Designing a minibinder against an MPN domain-containing protein

A protein surface that mixes exposed hydrophobic side chains with arginines poses a double problem. A partner has to cover the nonpolar groups closely while leaving the charges either paired or in water. The site studied here, on an MPN domain-containing protein from Pseudomonadota, was such a surface, and its partner was a 63-residue minibinder with two helices. All structures were modelled, and every effect on binding came from a calculation rather than an experiment.

Target sequence: MAGQDVFSAEVLGAIYRHAAETYPEECCGFVFADARVHRGENIQNQLNERSPEVYRRSAANGYTFAVADTLLLNRSLRGDNPVRVIYHSHPDVGAYFSREDEDKALFMGQPIHPVTYLVVDVRAGEAMGAKLFEWNGEGFVCSREFPGNP

Starting binder: MSKIEALKKFIKIIDEELDDLEDDYYSGKSPLSERDMRKLGILTILRQEAINQLKKEEEEEEQ

A model of the two together, with the target as the first chain:
């Protein structure tokens, strides 16, 4: 089906560049059904600074999209070119779907968005690869792995 | 009104509220307040749940 697989070398390359450029902090962004990559703004540091009791993580180990990015995501899901993938990077800890990642992706045990999640492993400023996580009805499972060389 | 029609109407109302938040943001009424941000979050969750329920109801009607 058109737009089902958005992971070309060009798309992965754009994501990996974003992740490497943002290291040692987490980057975040989207990939639309037409394979366009959108770099999001990670506002985790601002939230952590303003309300540390609510937002306990900094951008070194967490991410939150800026309002404009959240609005774009919601608008896309209502249209003909929806976001298919939400991506973020893990500096120095590997590409896994953490409890924090799951908590952000779920509301009362159900996915908030009908998307897949790509986690990029970044070490010493270099993207080492990525894993794709998909909801299987009970949890997020790794469905695909990508090498660091796009 | 059927469940399907009610869900569709509910989704439309949510979409109108999301449109209003977007319009407020881009018209230069910035930044969105914390209350507006919570509203955005709640509307997003409610919309997805309504969509999930709508799909379930449509599948049951086909059977």
């Amino acid at each position: 089906m058109a737009g089902q697989d958005v992971f070309s070398a060009e798309v992965l390359g754009a994501i990996y560049r974003h992740a490497a450029e943002t290291y040692p902090e987490e980057c975040c962004g989207f990939v639309f059904a037409d394979a366009r990559v959108h770099r999001g703004e990670n506002i985790q540091n601002q939230l952590n600074e303003r309300s540390p009791e609510v937002y306990r993580r900094s951008a070194a180990n967490g991410y939150t999209f800026a309002v404009a990015d959240t609005l774009l995501l919601n608008r896309s899901l209502r249209g003909d070119n929806p976001v298919r993938v939400i991506y973020h990077s893990h500096p120095d800890v590997g590409a896994y779907f953490s409890r924090e990642d799951e908590d952000k992706a779920l509301f009362m045990g159900q996915p908030i968005h009908p998307v897949t999640y790509l986690v990029v492993d970044v070490r010493a400023g270099e993207a080492m690869g990525a894993k794709l996580f998909e909801w299987n009805g009970e949890g997020f499972v790794c469905s695909r792995e990508f090498p660091g060389n796009p | 009104m059927s469940k399907i029609e009610a869900l569709k109407k509910f989704i439309k109302i949510i979409d109108e509220e999301l449109d209003d938040l977007e319009d407020d943001y881009y018209s230069g009424k910035s930044p969105l307040s914390e209350r507006d941000m919570r509203k955005l979050g709640i509307l997003t969750i409610l919309r997805q749940e309504a969509i999930n329920q709508l799909k379930k109801e449509e599948e049951e009607e086909e059977q």

On the target, a helical stretch presented Val67, Ala68, Thr70, Leu71 and Asn74, followed by Arg75 and Arg78. Nearby loops carried Phe107 and the run from Pro111 to Pro114. The binder's first helix faced the arginines with Asp15, Asp19 and Glu22, while its second reached across to the loops. Each round mutated the best design so far, the incumbent, and was judged against it.

Round 1 introduced D19K, E22R and Y25F, and with these in place the binder was predicted to underperform the starting design badly. Asp19 and Glu22 had each formed salt bridges with the target's Arg75 and Arg78, and Tyr25 had covered its Val67, Ala68 and Leu71. The variant could not be placed reliably. Positive charges facing arginines were the likely trouble, although the loss of the tyrosine hydroxyl could not be judged separately.

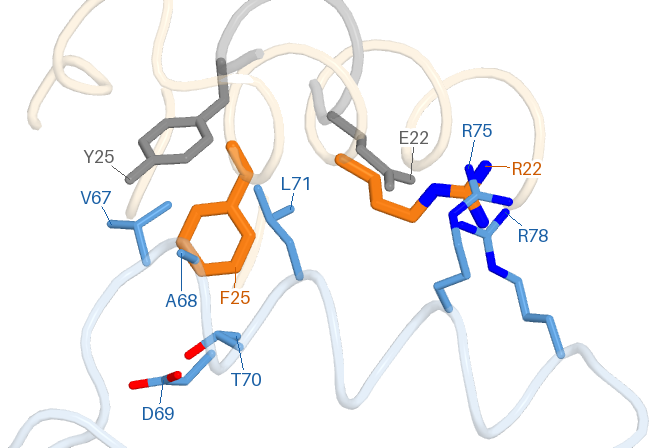
Y25F and E22R near target Val67, Leu71, Arg75 and Arg78, with the variant laid onto the earlier pose; old side chains are gray, new ones orange and target residues blue. Dashes in these pictures mark polar contacts in a single prediction; some don't hold up in repeat predictions, and the text doesn't count them.

Round 2 paired E22D with M37Q, and my read of the prediction was a probable gain in affinity. The shorter Asp22 kept both salt bridges, and Gln37, on the second helix, lay against the target's Val67 as methionine had. The binder's Leu32 gained contact with target Leu71, while its Asp15 lost a salt bridge and a backbone hydrogen bond to Arg78. The binder may have settled closer to the hydrophobic patch. Both mutations were kept.

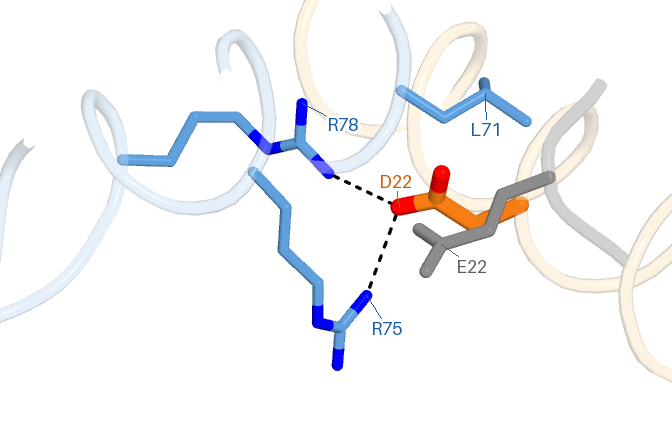
E22D beside target Leu71, Arg75 and Arg78.

In round 3, L21V and R47V appeared highly detrimental to modelled binding. Leu21, on the first helix, had only grazed the target's Leu71, and Arg47, on the second, had rested against its Arg78. No dependable complex emerged. Valine is short and branches next to the backbone, so it may have cost both reach and helix stability.

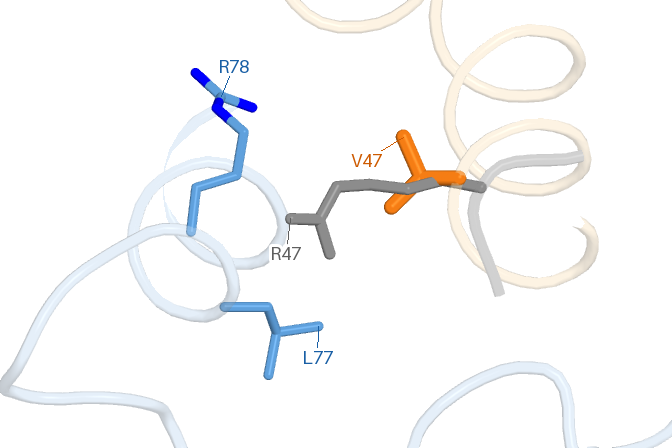
R47V near target Leu77 and Arg78, with the variant laid onto the earlier pose.

With L21M and D22F in round 4, the binder was computed to fall far behind the incumbent. Again its position was uncertain. Methionine was a mild replacement at a marginal contact, whereas phenylalanine removed the carboxylate that had paired with the target's Arg75 and Arg78. That made D22F the likelier cause.

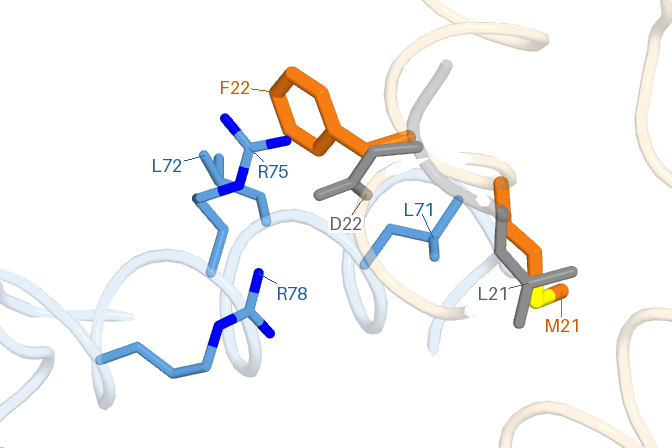
D22F and L21M near target Leu71, Leu72, Arg75 and Arg78.

Round 5 combined Y26F, T44A and I45A, for a probable gain in predicted affinity. Tyr26, on the first helix, had made no steady contact, but Phe26 reached the target's Leu71. On the second helix, Ala44 gave up threonine's hydrogen bond to target Asn74, Ala45 still met Phe107, and the binder's Leu40 picked up Asn74. Smaller side chains perhaps let this helix sit closer, though no single mutation could be credited. All three were carried forward.

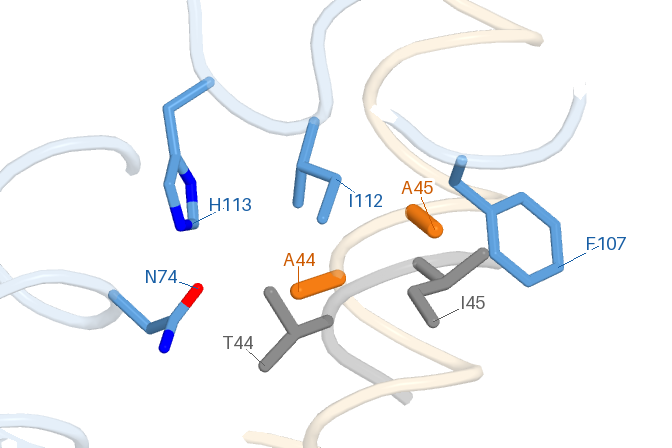
T44A and I45A facing target Asn74, Phe107, Ile112 and His113.

Round 6 tested Q48N alone, and it appeared beneficial to computed binding. Gln48, on the second helix, had leaned on the target's Ile112 and Pro114. Asn48 kept those contacts, added His113 and hydrogen bonded to the backbone of Pro111. The binder's Ile42 also reached Phe107, and its Ala45 reached Ile112. Removing one methylene seemingly put the amide at the right distance from the loop, and this design became the incumbent.

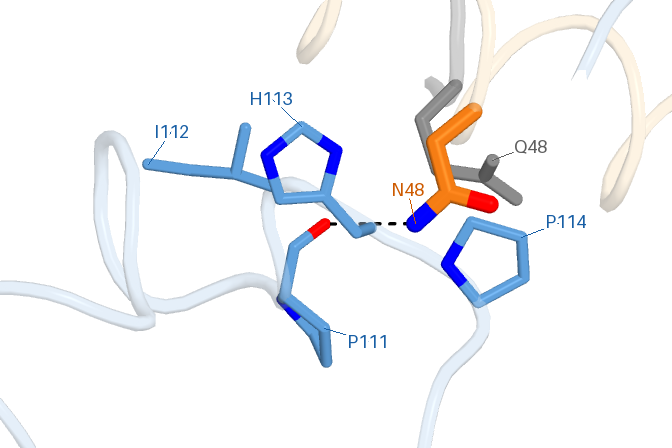
Q48N against target Pro111, Ile112, His113 and Pro114.

With Y25V in round 7, the binder was expected to bind far more weakly than the incumbent. The tyrosine had spanned the target's Val67, Ala68 and Leu71, but valine reached only Leu71, and the neighboring Phe26 lost its own contact there. This shallow patch apparently needed the breadth of a ring.

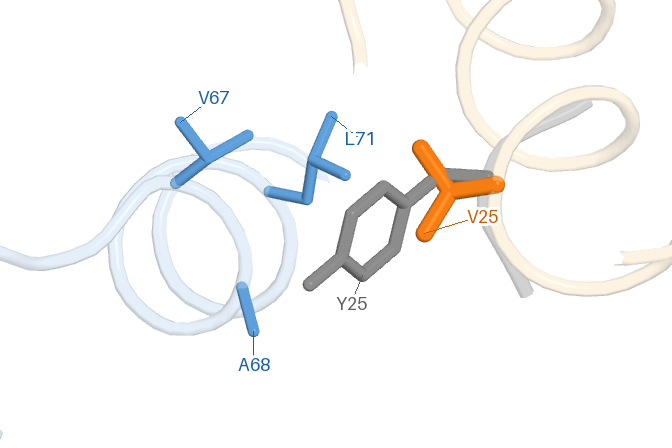
Y25V beside target Val67, Ala68 and Leu71.

Round 8 brought F26R and N48H, which I read as a probable loss in predicted affinity. Phe26 had lain against the target's Leu71 and Arg75, whereas Arg26 merely put a like charge near Arg75. His48 kept the loop contacts and hydrogen bonded to the backbones of both Pro111 and Ile112. Repulsion and lost packing at position 26 therefore seemed the better explanation.

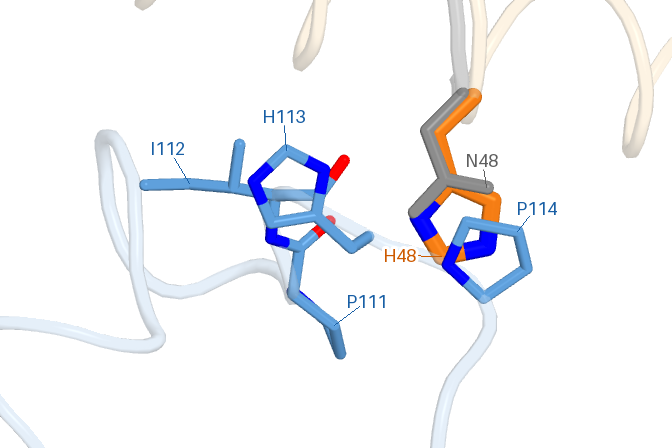
N48H against target Pro111, Ile112, His113 and Pro114.

In round 9, D19F and G41T appeared beneficial to modelled binding. Phe19 only brushed the target's Arg78, where aspartate had formed a salt bridge, and the binder's Asp22 lost its bridge to that arginine too. On the second helix, however, Thr41 pressed against target Ile112, which glycine had hardly reached. Filling that gap may have outweighed the lost ion pairs, which are often worth little when exposed to water. Both mutations joined the incumbent.

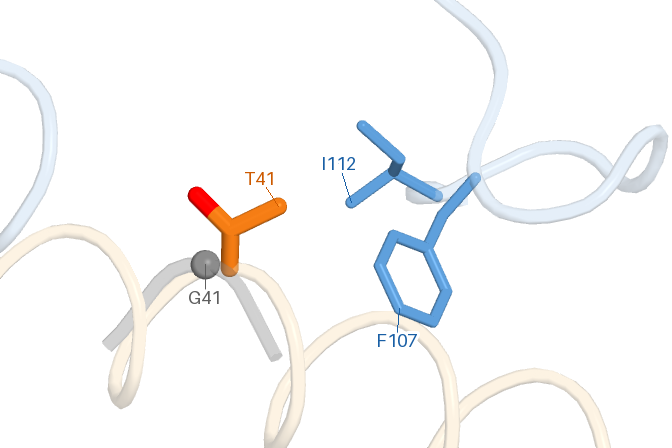
G41T near target Phe107 and Ile112.

With L32E and T41V in round 10, the binder was predicted to underperform the incumbent by a wide margin. Leu32, in the loop between the helices, had covered the target's Val67 and Leu71. Glu32 made no lasting contact, and the binder's Phe26 lost touch with Ala68. Since Val41 still met Ile112, the likelier cause was a charge replacing part of the hydrophobic cluster.

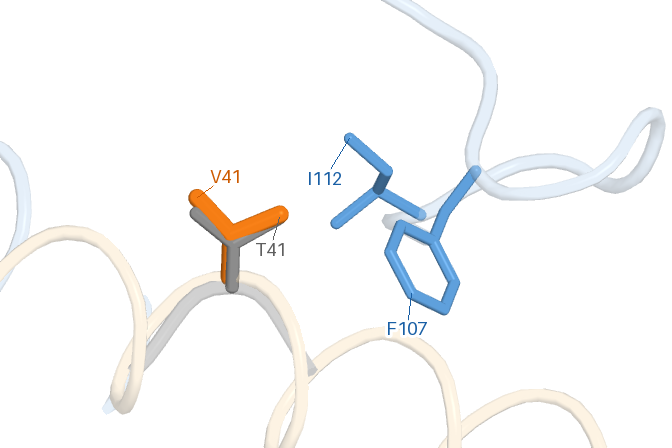
T41V near target Phe107 and Ile112.

Round 11 tried Y25I and P31I, and the calculation suggested a large loss in affinity. Like valine, Ile25 held only the target's Leu71. Ile31, in the binder's loop, reached target Leu47, where proline had skimmed Val67. A few other contacts formed, but Phe26, Leu32 and Gln37 each lost one with the hydrophobic patch, again suggesting that the tyrosine organized this cluster.

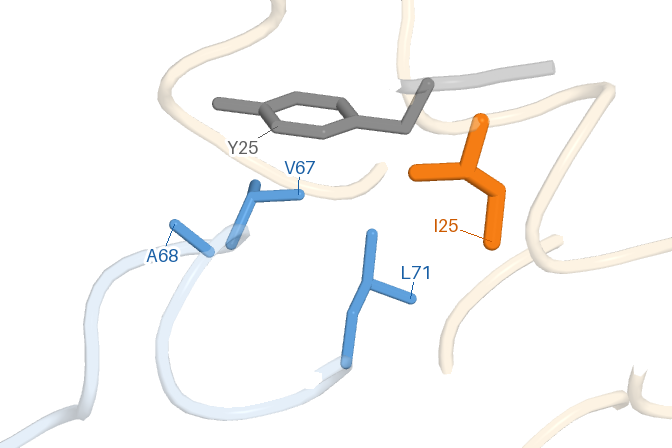
Y25I beside target Val67, Ala68 and Leu71.

In round 12, A45Y and N48S appeared very detrimental to predicted binding. Tyr45 kept the target's Phe107 but traded Ile112 for Gln110. Ser48 lost the hydrogen bond to Pro111 and scarcely reached the loop. A bulky residue and a short one together probably spoiled the fit, and a salt bridge from the binder's Glu34 to target Arg50 did not compensate.

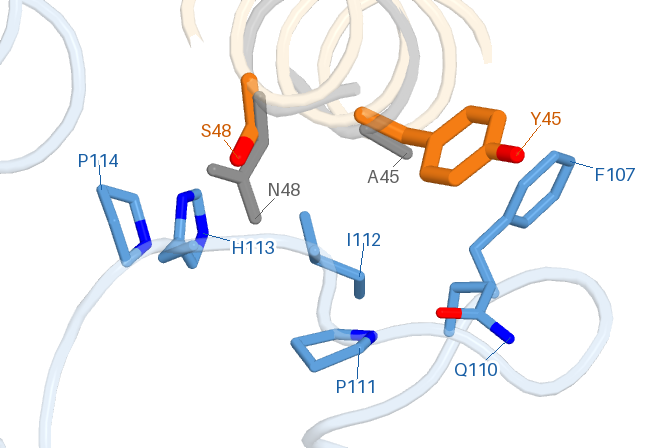
N48S and A45Y near target Phe107 and the loop from Gln110 to Pro114.

With K9A, Y25V and E59A in round 13, the binder was computed to do far worse than the incumbent. No trustworthy arrangement was found. Lys9 and Glu59 had made no steady target contact, and Y25V had already been damaging alone, so the missing ring was a sufficient explanation.

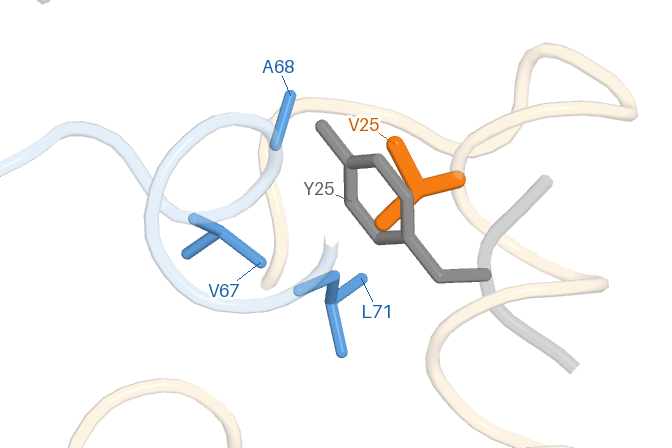
Y25V beside target Val67, Ala68 and Leu71.

Round 14 combined Y25V with S33T and R35A, and my read was a steep loss in predicted affinity. The complex was again poorly defined. Ser33 and Arg35 had not engaged the target, and changing them did not make up for the tyrosine.

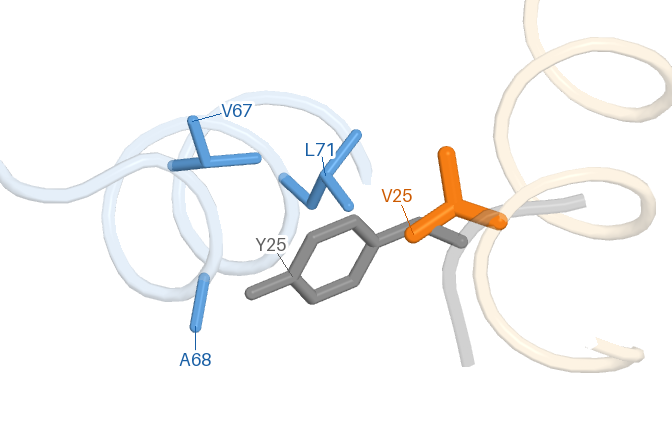
Y25V near target Val67, Ala68 and Leu71.

In round 15, E16D, T41I and A50V together appeared inconsequential for modelled binding. Positions 16 and 50 stayed clear of the target. Ile41 kept Ile112 and added Phe107, so there seemed to be room for a larger side chain, though the extra contact brought no evident benefit. The incumbent stayed.

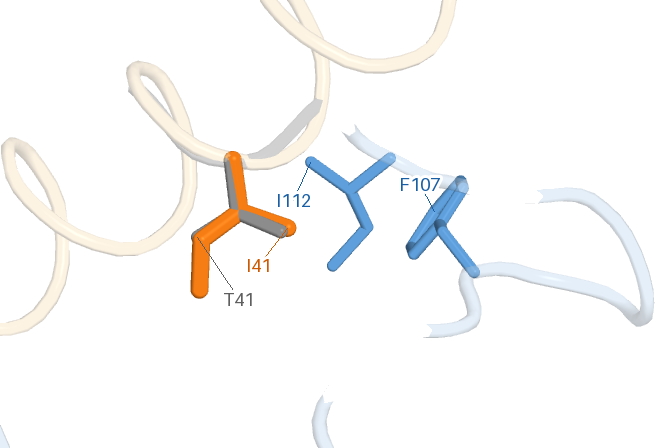
T41I near target Phe107 and Ile112.

With D15E and A45V in round 16, the binder was predicted to trail the incumbent severely. Glu15 rested on the target's Arg78 as aspartate had, and Val45 kept Phe107 and Ile112 while adding Gln110. The contacts did not explain the loss, although crowding at position 45 would agree with the earlier rounds.

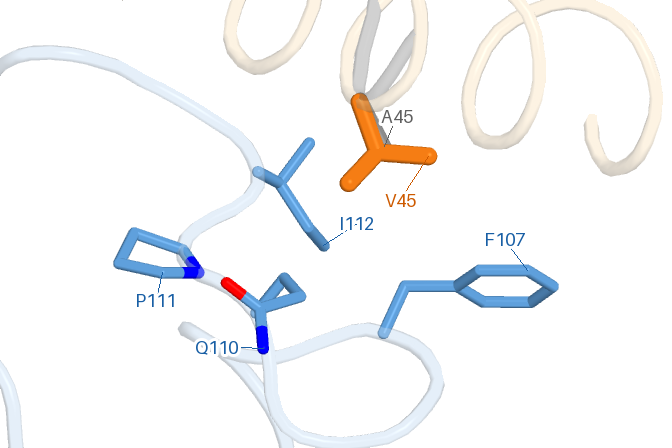
A45V near target Phe107, Gln110, Pro111 and Ile112.

Round 17 tested K9A alone, which probably made no real difference to predicted affinity. Neither lysine nor alanine at this first-helix position held a target contact, and the mutation was not kept.

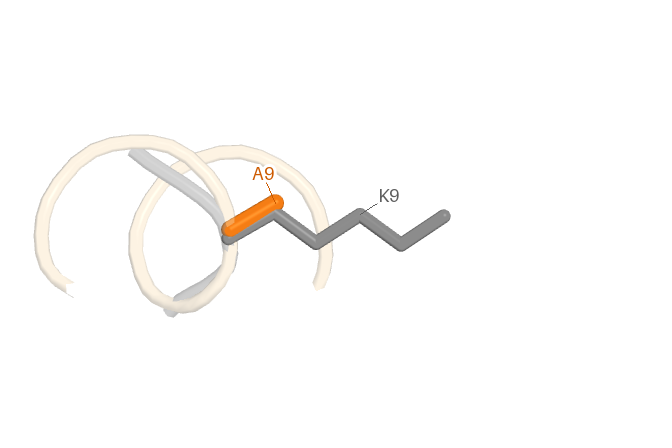
K9A, with no target residue close enough to be drawn.

The best design was therefore that of round 9, carrying D19F, E22D, Y26F, M37Q, G41T, T44A, I45A and Q48N. It was predicted to bind far better than the start, with a confidently modelled interface.

Final binder: MSKIEALKKFIKIIDEELFDLDDDYFSGKSPLSERDQRKLTILAALRNEAINQLKKEEEEEEQ

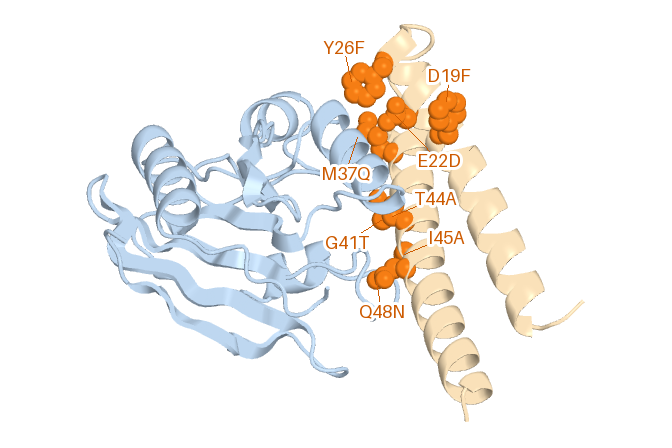
The final complex, with the target pale blue, the binder pale orange and side chains that differ from the start as orange spheres.

Overall, the predictions favored broad hydrophobic cover of the target's Val67, Ala68 and Leu71, supplied by the binder's Tyr25, Phe26, Leu32 and Leu40. Against the target's loops they favored threonine or isoleucine at position 41, small residues at 44 and 45, and an asparagine at 48 to bond with the Pro111 backbone. An acid at 22 paired with target Arg75, while the binder's Asp15, Leu18 and Arg47 lay against Arg78 without needing a salt bridge. The clearest thing to avoid was a branched aliphatic residue in place of Tyr25. Less certainly, because these came with other mutations, the predictions disfavored new positive charges facing the arginines, loss of the acid at 22, a charge at 32, valine at 21 or 47, and added bulk at 45.